The target was a condensin complex subunit 1 C-terminal domain-containing protein from Thermococcaceae: MPLFSFGSKKSKVRKMIESEDIERAVNQALSDKKFLEALIELLEDDVPGIRGDAMLVLSEVISKESSTLKNKINDKFILKIIELSSQRNSYVKDNAMVLLNAMIQNYPEAMSKYRDKIAPKLIEMLEVGDKNDKAFALLMIKELKIKEAMPKVEELLEVQDKVILPFEGRKWVPLGEIAKEVLETLGGE

The starting design was an 88-residue minibinder: NKEAKKLIRKLFRIYRGEDAEDYDPEEVEEDFEELFKELAEFPKNKDIQYLRKKLKAFYKKHPDKLSDIGAFLYFRGLLLLLDEEEAQ

Predicted complex (target, then binder):
């Protein structure tokens, strides 16, 4: 059996993404389960731009109709996107951050269910990531109510590095101010 | 490299809506054309060329759609990749 016939749907999705046909890819993913599955397979594509674009399409799918991706949200998928958010390529990292944020907002029960698997990865990101990684980890820690991270969040209170996250509403904010907001949320009530 | 980053930052502000009242379609078109020329000077950086092609295709299809999340991420990705090139 030729490998070509096995990957023909994946190849079609890949070509659509490469040609900047994002709107069409989103519409197809909303209506075609095989297309959606092939799109998810592209998260492991050798080309960083394709991995990023696959996540861009998935983020837009969630935005248009979150129910389409709901049954794909499990620990394996979540941990894959977290792994992508730690990759060196900035486009991959940014798209993974956008997708993870969309997942928290739209699938709070699933994200909560797998909280114990997510938390160590976020704490690691807080410890060894660059300033933008740390800012993103802080926001996820806040949203997921990961109180065990508070000692590590406290270590960032004095950090003056200013960050701009891929979530358009966030402006130049010192990392320490984000850490303070997180501590107030986690410890306040 | 400095010119590309300057153009990206200018266009990025328009996409964020910060300078929407200063929007001039002919100036924006000229800025995109200059940006694409500047980015072509990195032919060995396949990641830059990927995003250059994506941004070019986006602008050609949607010259008046400045608040699209995909184009926003193309700008940010290019900025970060150019910073990496500079550090080389």
């Amino acid at each position: 059996m030729p490998l070509f016939s096995f990957g023909s749907k994946k190849s079609k999705v890949r070509k659509m993404i490469e040609s900047e046909d994002i709107e069409r890819a989103v519409n197809q993913a909303l209506s075609d389960k095989k297309f959606l599955e092939a799109l998810i397979e592209l998260l492991e594509d050798d080309v960083p731009g394709i991995r990023g674009d696959a996540m861009l399409v998935l983020s837009e799918v969630i935005s248009k109709e979150s129910s389409t991706l709901k049954n794909k949200i499990n620990d394996k998928f979540i941990l894959k996107i977290i792994e992508l958010s730690s990759q060196r390529n900035s486009y991959v990292k940014d798209n993974a951050m956008v997708l993870l944020n969309a997942m928290i907002q739209n699938y709070p029960e699933a994200m909560s269910k797998y909280r114990d698997k997510i938390a160590p990865k976020l704490i690691e990101m807080l410890e060894v990531g660059d300033k933008n990684d740390k800012a993103f980890a802080l926001l996820m820690i806040k949203e997921l109510k990961i109180k065990e991270a508070m000692p590590k969040v406290e270590e960032l209170l004095e950090v003056q590095d200013k960050v701009i996250l891929p979530f358009e509403g966030r402006k130049w904010v010192p990392l320490g101010e984000i850490a303070k907001e997180v501590l107030e949320t986690l410890g306040g009530e | 490299n400095k010119e590309a980053k300057k153009l990206i930052r200018k266009l990025f502000r328009i996409y964020r809506g910060e300078d929407a009242e200063d929007y001039d379609p002919e100036e924006v078109e000229e800025d995109f054309e200059e940006l694409f020329k500047e980015l072509a000077e990195f032919p060995k950086n396949k990641d830059i060329q990927y995003l250059r092609k994506k941004l070019k295709a986006f602008y050609k299809k949607h010259p008046d759609k400045l608040s699209d999340i995909g184009a926003f991420l193309y700008f940010r990705g290019l900025l970060l990749l150019l910073d990496e090139e500079e550090a080389q």

The site lay across several target helices and their neighbouring loops. Binder helix 3 met an acidic stretch formed by the target's Glu20, Asp21 and Asp53, while helix 4 ran over the target's Leu56, Ser90, Tyr91 and Asp94 and touched the loop carrying Ile164 and Pro166. Every structure and binding outcome described here was predicted by computation, not measured. Each round made one swap in the reference, meaning the best design up to that point.

Round 1 made the swap L80F in binder helix 4, where leucine rested against the target's Ser90. Under L80F, predicted affinity went up sharply, and this variant became the reference. Phe80 spanned the target's Arg88, Asn89 and Ser90, suggesting that a broad ring covered this loop and helix end better than a branched chain. Elsewhere, binder Arg16, Ile69 and Phe72 gained contacts with the target's Trp172, Pro166 and Ile164, respectively, while hydrogen bonds to its Asn89 and Ser90 and a contact with Val98 disappeared.

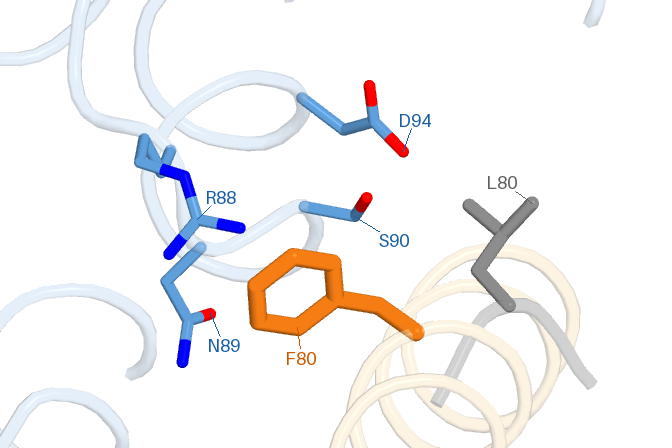
L80F is shown with the old side chain in gray, the new one in orange, and target Arg88, Asn89, Ser90 and Asp94 in blue. The close-ups each come from a single predicted structure, whose polar contacts are dashed; the text counts only contacts that most of the models share.

Round 2 tried R16F in binder helix 1, where arginine lay against the target's Trp172. The predicted outcome for engagement of the target was a large loss. The variant could not be placed reliably on the target. Arginine can lay its charged end across a tryptophan ring, and phenylalanine may have been unable to reproduce that pairing.

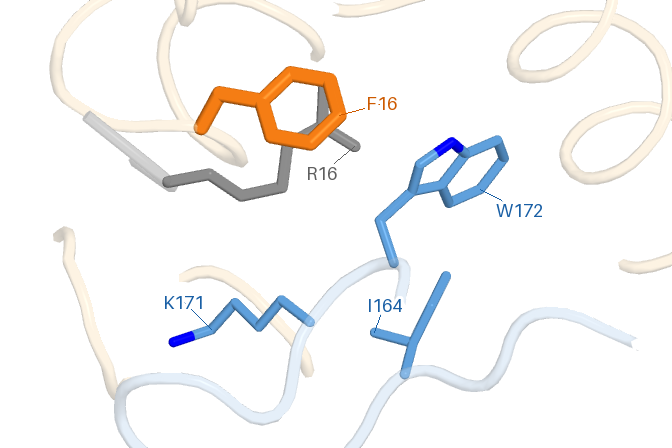
R16F is shown with target Ile164, Lys171 and Trp172.

In round 3, E29K reversed a charge in binder helix 2, at a glutamate with no lasting contact with the target. What E29K did to modelled binding was leave it about as it was, and the swap was not kept. Lys29 also stayed clear of the target, which probably explained the tolerance, although binder Arg76 lost touch with the target's Asn132.

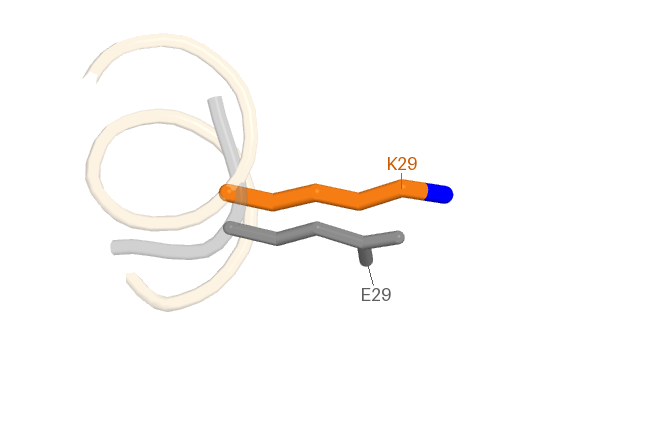
E29K is shown with no target residue near enough to draw.

Round 4 introduced Y50L in binder helix 3. The tyrosine had fitted against the target's Glu18, Gly49, Ile50 and Asp53, hydrogen bonding to that aspartate. For the Y50L variant, binding was predicted to deteriorate severely. No dependable bound arrangement emerged, plausibly because leucine supplied neither the ring's flat surface nor the hydroxyl.

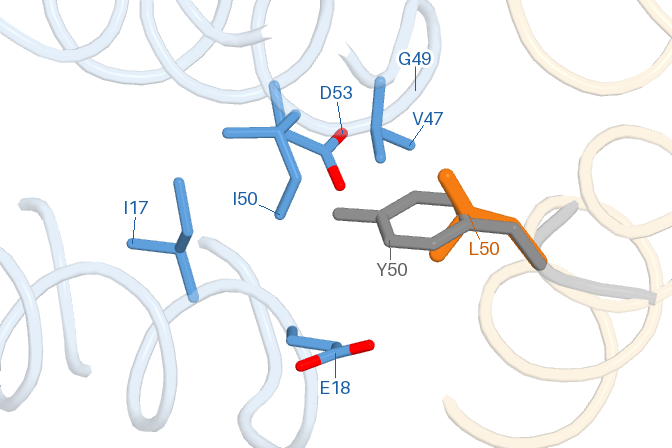
Y50L is overlaid on the reference pose beside target Glu18, Gly49, Ile50 and Asp53.

Round 5 returned to binder Arg16, the partner of the target's Trp172, with R16V. Under this swap, computed affinity went down steeply, and the binder's placement became uncertain. With both a small and an aromatic hydrophobic residue faring poorly, the position seemed to depend on arginine's charge, its reach, or both.

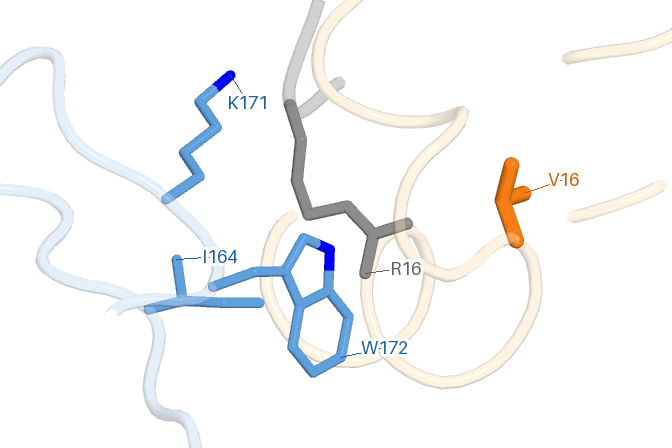
R16V is overlaid on the reference pose beside target Ile164, Lys171 and Trp172.

Round 6 made K54E in binder helix 3. The lysine had formed a salt bridge with the target's Asp53 and hydrogen bonds to the backbone of its Ile17 and Glu20. The modelled outcome for engagement was a heavy loss, with no trustworthy complex. Glutamate could not donate those hydrogen bonds and was probably repelled by the acidic surroundings.

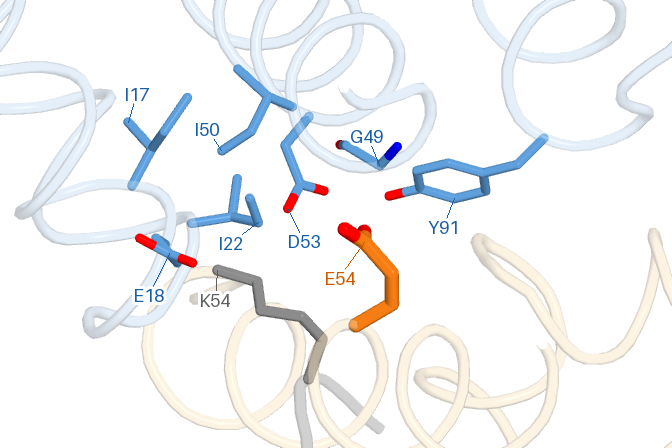
K54E is overlaid on the reference pose beside target Ile17, Glu18, Ile22 and Asp53.

Round 7 tested L73R in binder helix 4, where leucine sat against the target's Tyr91 and Asp94. What L73R did to predicted binding was weaken it greatly, leaving the binding mode unresolved. A nearby aspartate was not enough to favor a positive charge, perhaps because arginine was too long and polar for the space the leucine had filled.

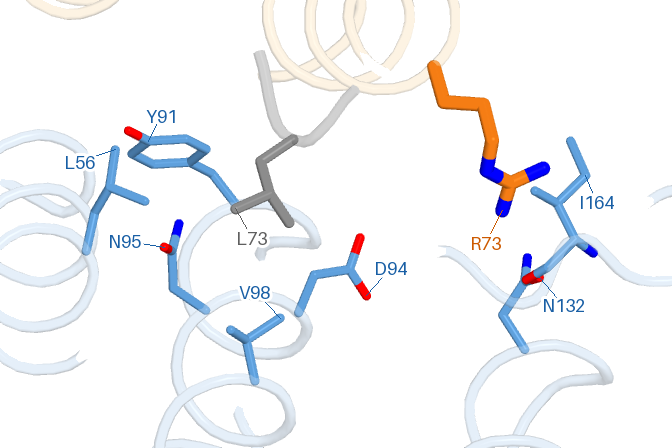
L73R is overlaid on the reference pose beside target Tyr91, Asp94, Asn95 and Val98.

In round 8, Y15Q replaced a tyrosine in binder helix 1 that only grazed the target's Lys171. For this variant, binding was expected to deteriorate greatly, and no convincing placement was found. So faint a contact did not explain the result. The ring may instead have supported the binder's own fold.

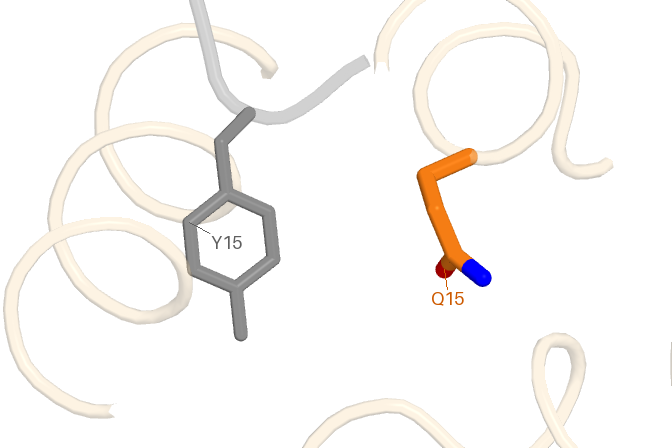
Y15Q is overlaid on the reference pose, with no target residue near enough to draw.

Round 9 applied K61E to binder helix 3, where lysine touched the target's Asp21 and formed a salt bridge with it. Under K61E, predicted affinity held roughly steady, and the reference stayed the same. Glu61 made no persistent target contact. Binder Phe72 traded the target's Pro166 for Asn132, which binder Arg76 released, and binder Leu73 reached the target's Asn95. Unlike the bridge made by binder Lys54, this one appeared dispensable.

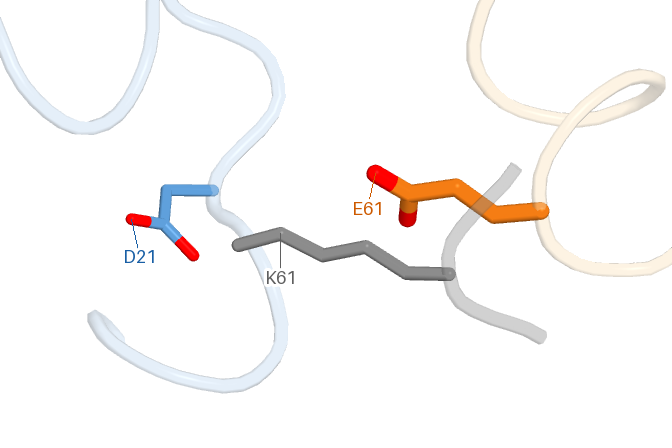
K61E is shown with target Asp21.

Round 10 made L51K in binder helix 3, at a leucine that leaned on the target's Tyr91. The computed outcome for engagement was a major loss. The model offered no reliable contacts to inspect, but lysine likely put a charge where the tyrosine ring was better served by nonpolar cover.

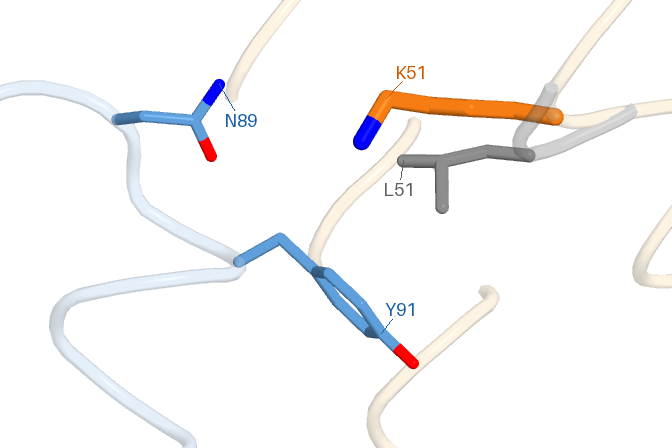
L51K is overlaid on the reference pose beside target Asn89 and Tyr91.

Round 11 tried R76N in binder helix 4. The arginine had lain against the target's Asp94 and Asn132, forming a salt bridge with the aspartate. What R76N did to modelled binding was weaken it drastically, and the binder had no well-defined position. Short, neutral asparagine presumably could neither span the gap nor replace the charge pair.

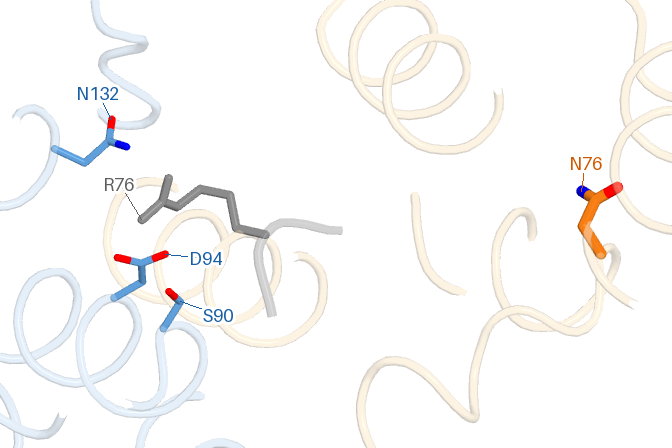
R76N is overlaid on the reference pose beside target Ser90, Asp94 and Asn132.

In round 12, Y50W revisited the binder tyrosine that covered the target's Gly49 and Ile50 and hydrogen bonded to its Asp53. For the Y50W variant, binding was predicted to deteriorate sharply, without a credible bound structure. Taken with Y50L, this suggested that neither hydrophobicity nor aromaticity sufficed, and that tyrosine's particular size or hydroxyl mattered.

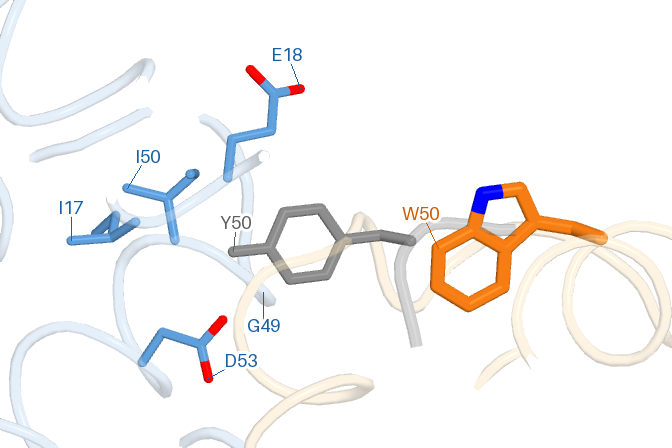
Y50W is overlaid on the reference pose beside target Glu18, Gly49, Ile50 and Asp53.

Round 13 introduced E84Y in binder helix 4, where glutamate formed a salt bridge with the target's Arg88. Under E84Y, expected affinity went down a long way, and the complex could not be modelled with confidence. The charge pair may have secured this end of the helix next to binder Phe80, a role that neutral tyrosine would fill poorly.

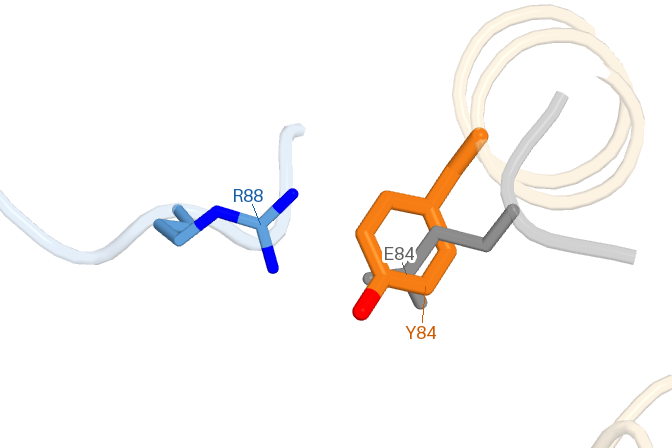
E84Y is overlaid on the reference pose beside target Arg88.

Round 14 added a side chain to binder helix 4 with G70M, at a glycine that made no consistent target contact. The predicted outcome for engagement was a large loss, and the variant's placement was unclear. Methionine may have brought nonpolar bulk toward the target's acidic Glu20 and Asp53 with nothing to compensate for it.

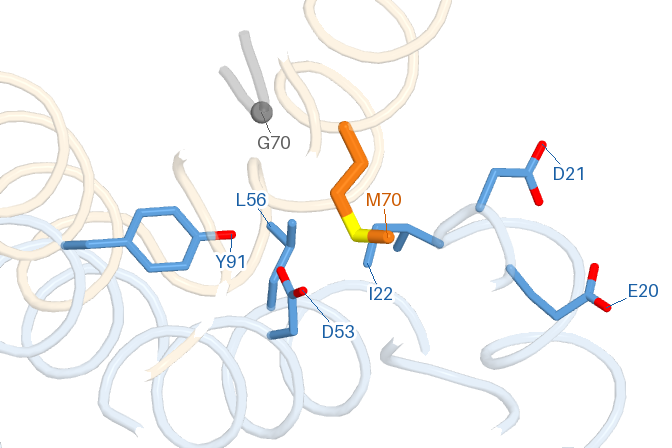
G70M is overlaid on the reference pose beside target Glu20, Ile22, Asp53 and Leu56.

Round 15 made L73Y at the binder leucine adjoining the target's Tyr91 and Asp94. What L73Y did to computed binding was weaken it severely. Tyr73 kept both neighbours and reached the target's Val98, and binder Arg76 gained a backbone hydrogen bond with the target's Ser90. However, binder Tyr50 and Phe72 lost their packing against the target's Asp53 and Ile164, respectively. Like arginine, the larger, more polar residue may have disturbed the surrounding fit.

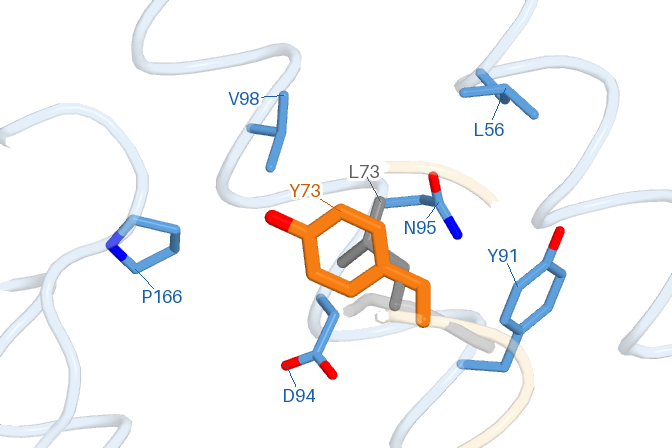
L73Y is shown with target Tyr91, Asp94, Asn95 and Val98.

Round 16 tried G70R, again at the binder glycine that lacked a regular target partner. For the G70R variant, binding was predicted to improve, and it became the reference. Arg70 lay against the target's Leu56, while binder Phe72 gained the target's Asn132 and Phe136, and binder Leu73 gained its Asn95. Since methionine had fared badly, filling space was unlikely to be the whole reason. Arginine's stem may have covered the leucine while its positive tip suited the acidic neighbourhood, although it formed no salt bridge with the target.

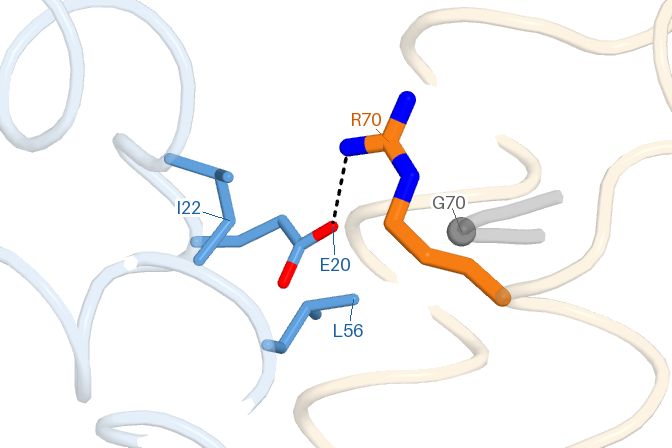
G70R is shown with target Glu20, Ile22 and Leu56.

The best design overall carried L80F and G70R, and ranked far above the start in predicted binding: NKEAKKLIRKLFRIYRGEDAEDYDPEEVEEDFEELFKELAEFPKNKDIQYLRKKLKAFYKKHPDKLSDIRAFLYFRGLLFLLDEEEAQ

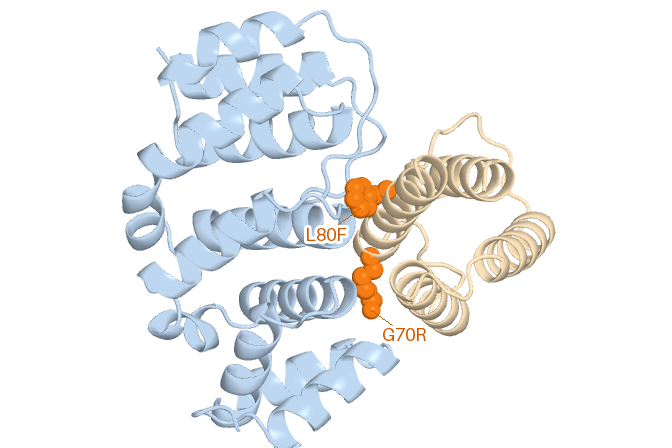
The whole final complex is shown with the target in pale blue, the binder in pale orange, and the side chains from L80F and G70R as orange spheres.

Taken together, the predictions favored an interface carried by binder helices 3 and 4. On helix 3, they preferred tyrosine at position 50 and lysine at 54, both engaging the target's Asp53, and a nonpolar leucine at 51 against its Tyr91. On helix 4, they preferred arginine at 70 over the target's Leu56, a compact leucine at 73, and an aromatic ring at 80 with glutamate at 84, both meeting the target's Arg88. Position 76 called for a long, positive side chain, and its arginine ended up bridging the target's Asp94, Asp130 and Asp133. Helix 1 added Tyr15 and Arg16, which in the final model rested on the target's Ile164 and Trp172.

The predictions tolerated charge reversal at binder positions 29 and 61, without benefit. They disfavored an acid at 54, the neutral replacements tried at 16, 76 and 84, lysine at 51, larger polar residues at 73, methionine at 70, glutamine at 15, and either leucine or tryptophan at 50.